The target is sporulation protein YqfC from Eubacteriales.

Target sequence: MSSKKKPLYYKMTQAMEIPDDLTLGAVLVSLTGQEEAFIENYRGIIEYTDSRLMLATKTCKLEILGKHLVIMYYTSDELKVRGHIEQINYL

Starting nanobody binder, numbered sequentially along its chain: QLQLVESGGGLVQAGGSLRLSCTASGSGYDMGWFRQGPGKEREFVAYILARDGETYYADSVKGRFTISRDNAKNTLYLQMNSLKSEDTAVYYCAALEVRGGNPPTVWGKGTRVTVSS

Predicted structure:
């Protein structure tokens, strides 16, 4: 119930406690409900459709499955996608 | 405008090997291979990043397929070993713009691979 402020703060605190070799280039995923994902430190976009977004990361492929997925903007290492998010898979 | 031309498809026996090529009209792109088998949705096969050459594979092809690139020739390769009948598909070369703005995927026309038993 009271966790809306905690996800970002908790992730920052967890990143500070993660060993340096794991935090170098680790992908960060910030969710707003099921409607939006903000991804940091991705390395490339492998696949993008209205139902699947697959991103290259340093350690894995990150897959976001859903409906009506739209990339709102992206840079070389930051990306925001909106839609109805159903699953997030680390592959 | 970026253009992608695949070649190297054909008929091969199960257990055999085949190398696909994709010549790009420009450089600096993340590139990869996708495939679409009969009656199936198009699926990811392999991908290589422009920035450092890091590679990614679908689980179904790991250890059998190798993606590589010759930057001097702007040519992407897919070495396919230990081919199975389920590898039968049209293989597509794809490239994605790595910079901001609209992230359009550019597709080649495809090259057919048929693996016979």
């Amino acid at each position: 119930m009271s966790s809306k402020k905690k996800p970002l703060y908790y992730k920052m605190t967890q990143a500070m406690e993660i060993p340096d070799d794991l935090t170098l280039g680790a992908v960060l995923v910030s969710l707003t409900g099921q409607e939006e994902a903000f991804i940091e430190n991705y390395r490339g976009i492998i696949e993008y459709t209205d139902s699947r977004l697959m991103l290259a990361t340093k350690t894995c492929k990150l897959e976001i499955l859903g409906k009506h997925l739209v990339i709102m903007y992206y840079t070389s290492d930051e990306l925001k996608v909106r839609g109805h998010i159903e699953q997030i898979n680390y592959l | 405008q970026l253009q992608l031309v695949e070649s190297g498809g054909g008929l091969v026996q199960a257990g055999g090997s085949l190398r696909l090529s994709c010549t790009a009209s420009g450089s600096g792109y993340d590139m990869g291979w996708f495939r679409q088998g009969p009656g199936k949705e198009r699926e990811f096969v392999a991908y290589i990043l422009a920035r450092d050459g890091e590679t990614y594979y679908a689980d179904s092809v790991k250890g059998r397929f190798t993606i590589s690139r010759d930057n001097a020739k702007n040519t992407l390769y897919l070495q396919m070993n230990s081919l199975k009948s389920e590898d039968t598909a049209v293989y597509y070369c794809a490239a994605l713009e790595v910079r901001g703005g609209n992230p359009p995927t550019v597709w080649g026309k495809g090259t057919r691979v048929t693996v016979s038993s």

All structures here come from a model, and all effects on binding are predicted from them rather than measured.

## G100D and N102D

Is predicted binding preserved, improved, or reduced following the binder edits G100D and N102D? Greatly reduced. Binder G100 only grazes target Y74, and binder N102 has no lasting contact, yet with two aspartates the model finds no reliable pose. Added negative charge or lost glycine flexibility may disturb the loop. The starting design remains the reference, the design to beat.

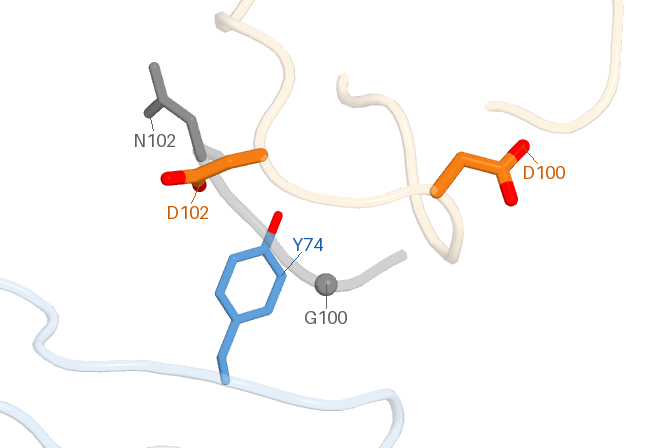
G100D and N102D overlaid on the earlier pose near target Y74, with old side chains gray, new ones orange and target residues blue. These views use one predicted model apiece and draw its polar contacts as dashes; the text counts only contacts that most of the models share.

## T105Q

Does the T105Q variant enhance predicted binding? Yes, it does. Threonine makes no steady contact, whereas glutamine hydrogen-bonds to the backbone of I46 in a target strand. Its longer side chain probably spans a gap that threonine cannot. This variant becomes the reference.

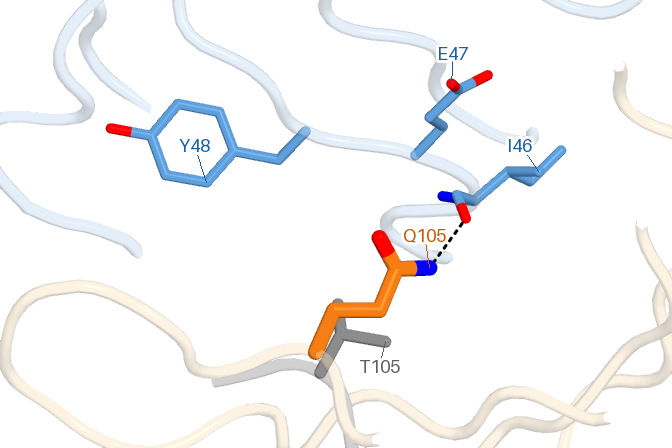
T105Q with target I46, E47 and Y48.

## G100R

Is G100R likely to strengthen binding? No, it is predicted to weaken it severely. Replacing the glycine that brushes target Y74 leaves the binder without a convincing placement. The loop, as it stands, may have trouble accommodating a long, charged side chain. The edit is dropped.

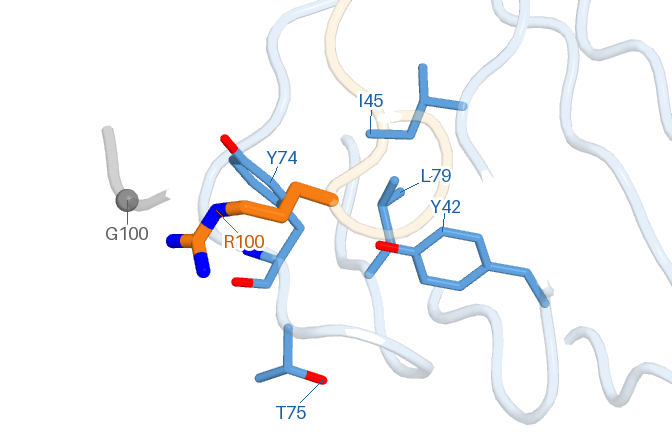
G100R overlaid on the earlier pose, with target Y42, I45, Y74, T75 and L79.

## G100R and P104Y

Judge the variant with G100R and P104Y: does predicted binding drop? No, it climbs. Neither new residue holds a target contact. Instead, binder Q105 gains packing against target E47 and a hydrogen bond to the target's Y48 backbone, while binder Y56 and P103 lose packing against target T57 and I71, respectively.

Since G100R alone fares badly, P104Y makes the difference when arginine is present, perhaps by reshaping the loop once the rigid proline is gone. Both edits enter the reference.

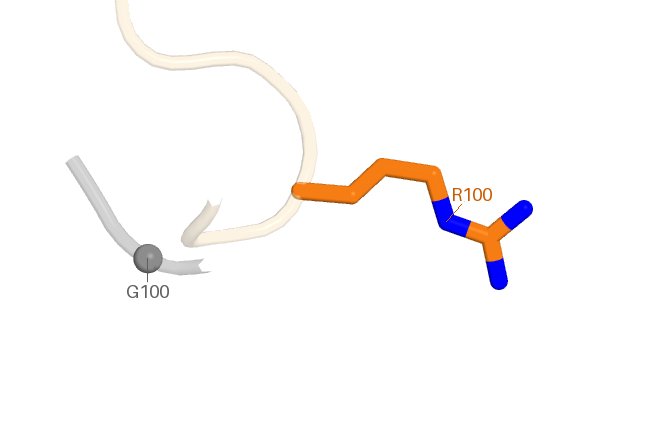
G100R with the old binder overlaid on the new pose, and no target residue near enough to draw.

## E54K

Which word fits the E54K variant's predicted binding: stronger or weaker? Much weaker. Binder E54 forms a salt bridge with target R43, and with lysine no dependable pose emerges. Placing a positive charge beside that arginine plausibly turns attraction into repulsion. E54 stays.

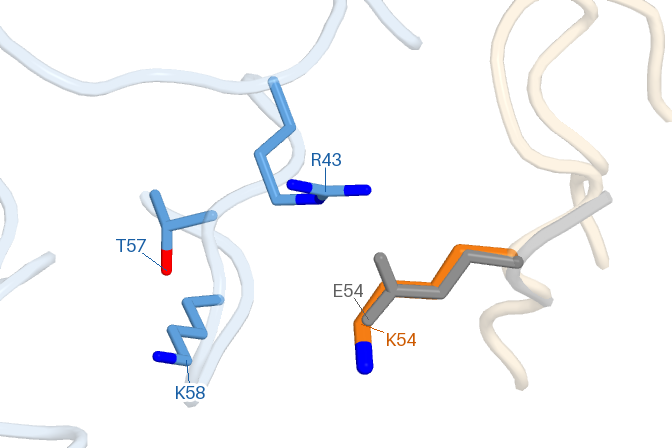
E54K overlaid on the earlier pose, with target R43, T57 and K58.

## N102L

Is modelled binding preserved, improved, or reduced following N102L? Improved. Asparagine skims target Y74, while leucine lightly meets target I71 and M72, and binder P103 regains its packing against I71. A nonpolar side chain seems to suit this greasy patch and may help seat the neighboring proline. N102L joins the reference.

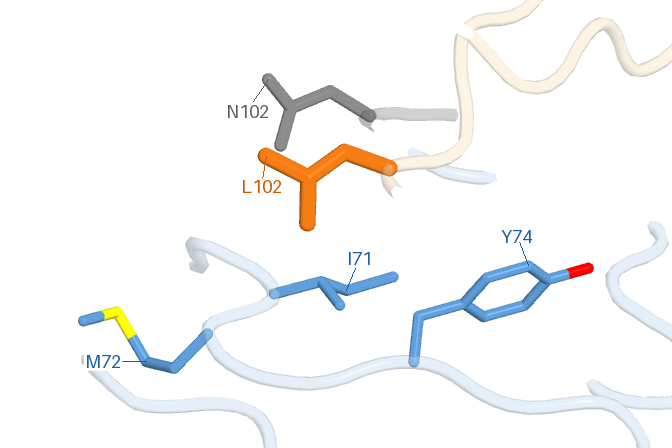
N102L with target I71, M72 and Y74.

## Y47H and D52I

Does the variant with Y47H and D52I enhance predicted binding? No, it reduces it. Histidine still rests against target I46 but loses tyrosine's packing and backbone hydrogen bond with target I45. Isoleucine gives up the aspartate's salt bridge to target R43. Binder E54 now leans on that arginine and binder R51 is no longer close to it, apparently too little compensation. Either edit could be responsible, and neither is kept.

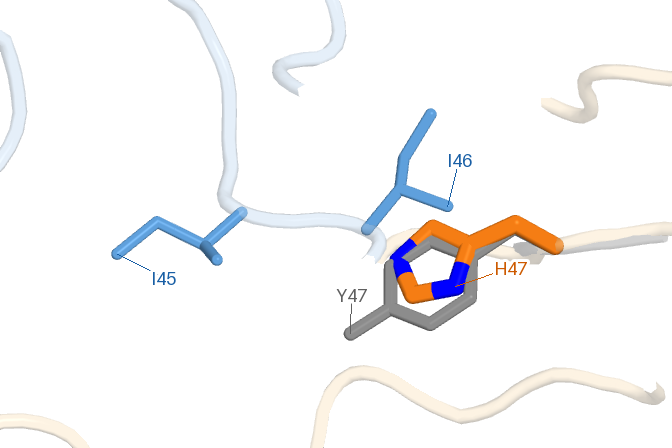
Y47H with target I45 and I46.

## D30Y

Is D30Y likely to strengthen binding? No, the prediction is far weaker binding. Binder D30 just reaches target G44, and the tyrosine variant cannot be placed with confidence. A bulky ring may not fit there, though so faint a contact explains little. The reference is unchanged.

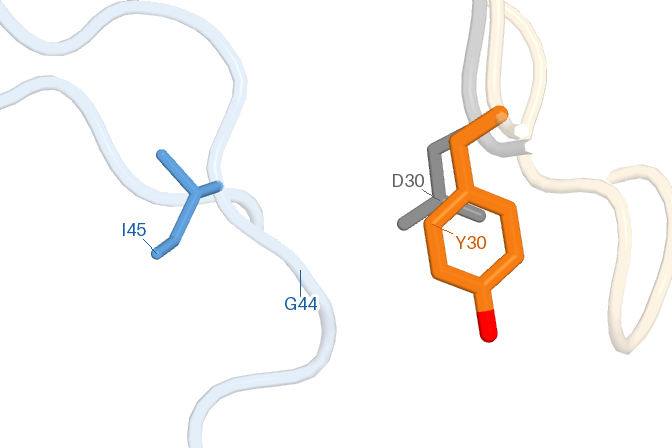
D30Y overlaid on the earlier pose, with target G44 and I45.

## R51Q

Judge the R51Q variant: does computed binding drop? Yes, steeply. Binder R51 lies near target R43, another positive charge, and glutamine has no stable target contact. Removing a repulsion would ordinarily help, so the contacts do not explain this result. R51 stays.

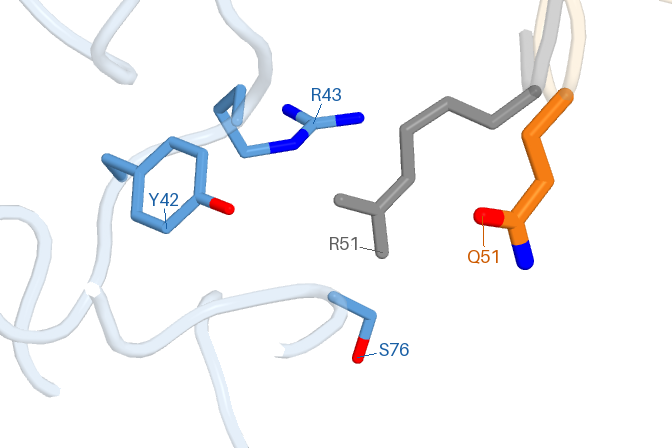
R51Q with target Y42, R43 and S76.

## E54G

Is the E54G variant's predicted binding stronger or weaker? Neither, it is about equal. Glycine loses the salt bridge to target R43 and forms nothing in its place. That bridge therefore looks dispensable, suggesting that E54K suffers mainly from its added positive charge. The reference keeps E54.

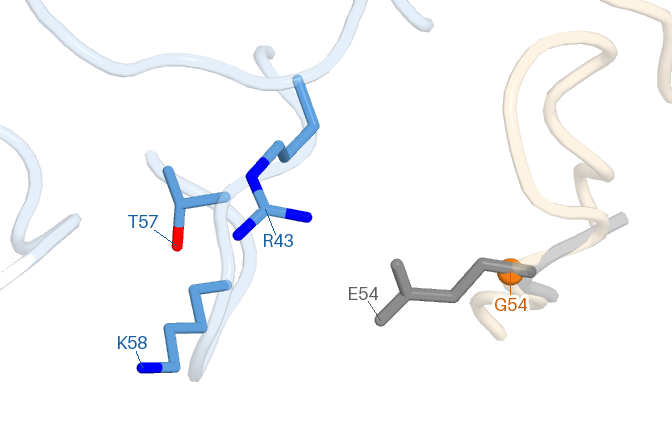
E54G with target R43, T57 and K58.

## P103I and Q105L

Is predicted binding preserved, improved, or reduced following P103I and Q105L? Sharply reduced, with no trustworthy pose. In the reference, binder P103 nestles among target I45, Y48, I71 and Y74, while binder Q105 hydrogen-bonds to the target backbone at I46 and Y48. Leucine's side chain cannot make those bonds, and isoleucine lacks proline's constraining ring. Either change may be costly, and both are discarded.

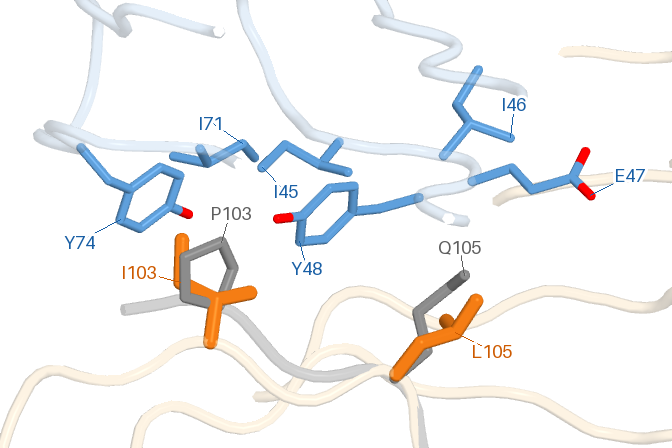
P103I and Q105L overlaid on the earlier pose, with target I45, I46, E47, Y48, I71 and Y74.

## E54S and Q105S

Does the variant with E54S and Q105S enhance modelled binding? No, it lowers it. Binder S54 only brushes target R43, without a salt bridge. Binder S105 hardly reaches target Y48, losing glutamine's backbone hydrogen bonds and its packing against target E47. Because E54G is tolerated, shortening residue 105 is the likelier cause, although it is not tested alone. The reference stands.

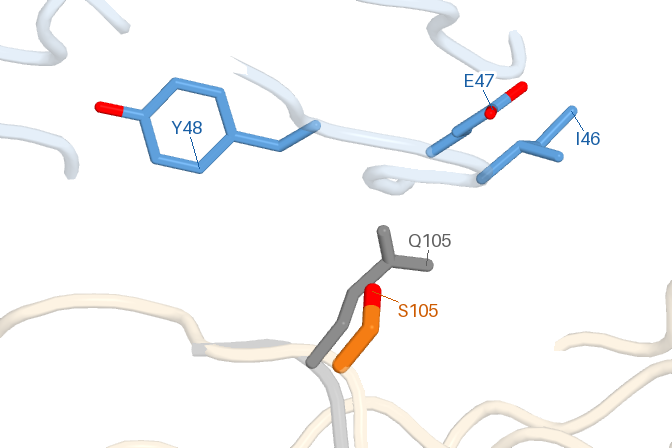
Q105S with target I46, E47 and Y48.

## L96D

Is L96D likely to strengthen binding? No, it is expected to weaken it greatly. Binder L96 lies against target I45, and with aspartate the model settles on no clear pose. Burying a charge against a hydrophobic side chain probably costs hydration and offers nothing in return. L96 stays.

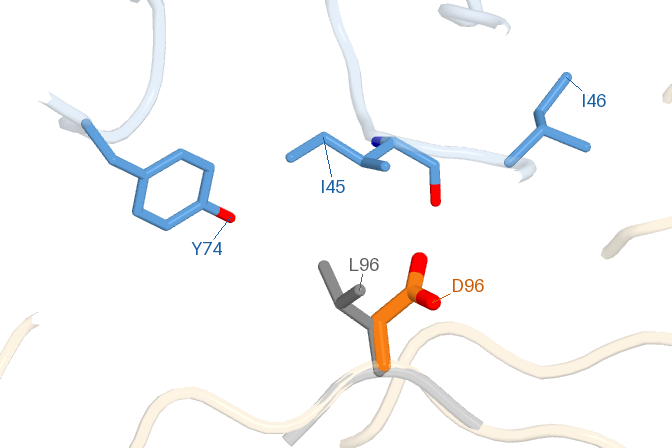
L96D overlaid on the earlier pose, with target I45, I46 and Y74.

## Y47F

Judge the Y47F variant: does predicted binding drop? Yes, heavily, and no credible pose remains. Binder Y47 presses against target I45 and I46 and hydrogen-bonds to the I45 backbone. Phenylalanine lacks only the hydroxyl, which suggests that polarity matters here. The variant containing Y47H also loses the bond yet suffers less, so the bond alone may not explain the size of the fall. Y47 is retained.

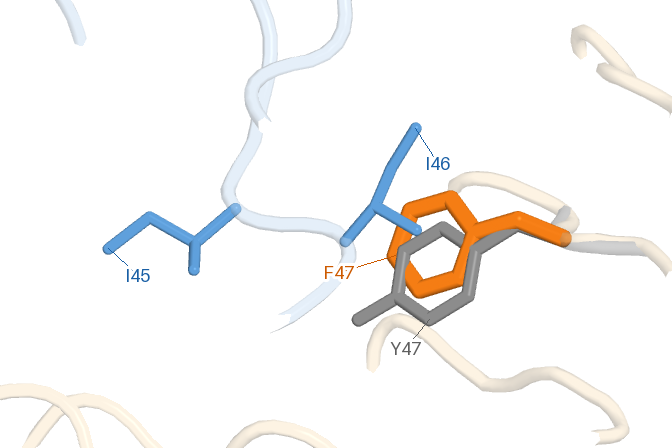
Y47F overlaid on the earlier pose, with target I45 and I46.

## R51K

Which word fits the R51K variant's computed binding: stronger or weaker? Neither, it is roughly the same. Lysine, like arginine, puts a positive charge near target R43. Set beside R51Q, this hints that the charge is useful, for reasons the contacts do not reveal. The reference keeps R51.

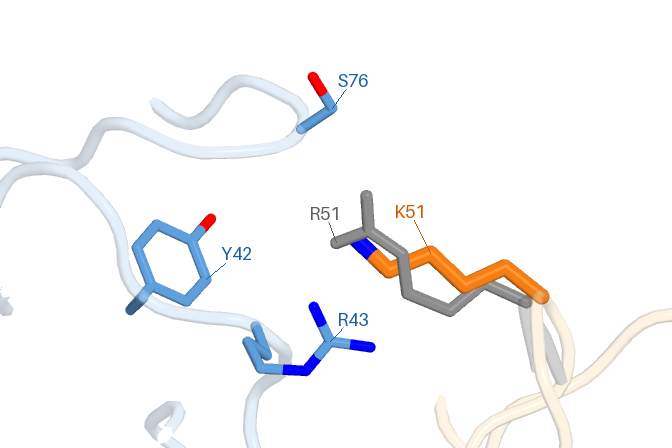
R51K with target Y42, R43 and S76.

## Y56Q and L96I

Is predicted binding preserved, improved, or reduced following Y56Q and L96I? Much reduced, and the binder's placement becomes uncertain. Binder Y56 covers target I46, A56 and K61 and hydrogen-bonds to the target's T57 backbone, while binder L96 meets target I45. Glutamine removes a broad aromatic surface, and isoleucine branches differently from leucine. Their effects cannot be separated, and neither is carried forward.

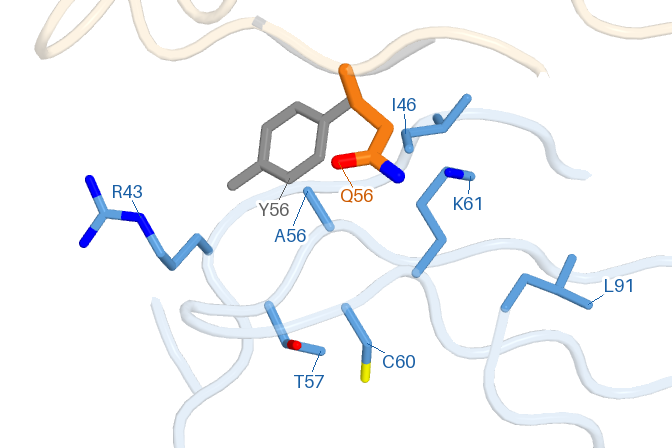
Y56Q overlaid on the earlier pose, with target residues including I46, A56, T57 and K61.

## L102W

Does the L102W variant enhance predicted binding? No, it reduces it. Tryptophan engages target I71 and M72 more fully than leucine does, but binder P103 loses its contact with I71. The large ring may gain its place at the proline's expense. L102 stays.

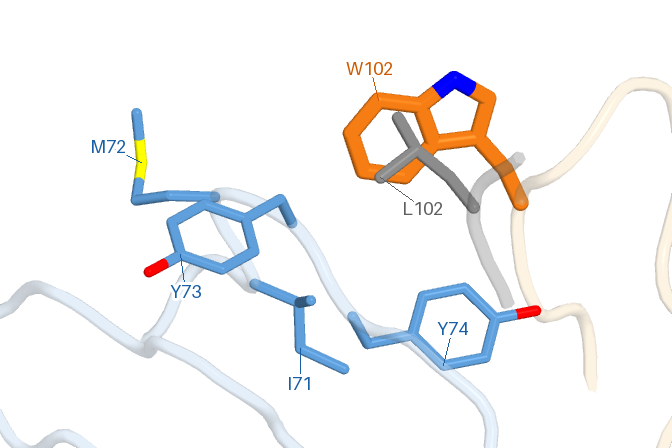
L102W with target I71, M72, Y73 and Y74.

## What the predictions favor

The best design carries G100R, N102L, P104Y and T105Q. Its predicted binding is far better than that of the starting design, and its interface is modelled with moderate confidence.

Final sequence: QLQLVESGGGLVQAGGSLRLSCTASGSGYDMGWFRQGPGKEREFVAYILARDGETYYADSVKGRFTISRDNAKNTLYLQMNSLKSEDTAVYYCAALEVRRGLPYQVWGKGTRVTVSS

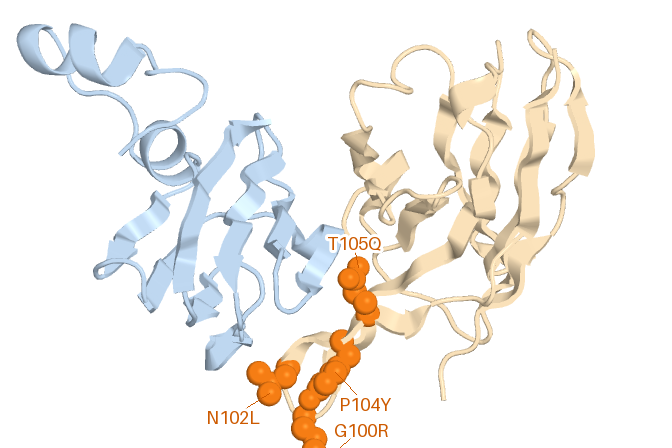
The final complex, with the target pale blue, the binder pale orange and side chains that differ from the start as orange spheres.

The predictions favor a binder that covers the target strand around I45 and I46 with nonpolar surface while hydrogen-bonding to the target backbone. Binder Y47 and Y56 do both, L96 adds hydrophobic packing, and Q105 supplies a long polar side chain that reaches the backbone. Binder F34 and F44 also lie against this surface, though neither is varied.

Near target I71 and M72, the favored arrangement is a medium-sized hydrophobic residue at binder position 102 beside a well-seated P103. Binder R100 is favored only alongside Y104. Around target R43, the best design keeps binder D52 and E54 as salt-bridge partners, although position 54 tolerates glycine, and binder position 51 does best with arginine or lysine.

In the binder, the predictions argue against a positive charge at 54, a negative charge at 96, glutamine at 51, bulky aromatic rings at 30 or 102, and removing the hydroxyl of Y47.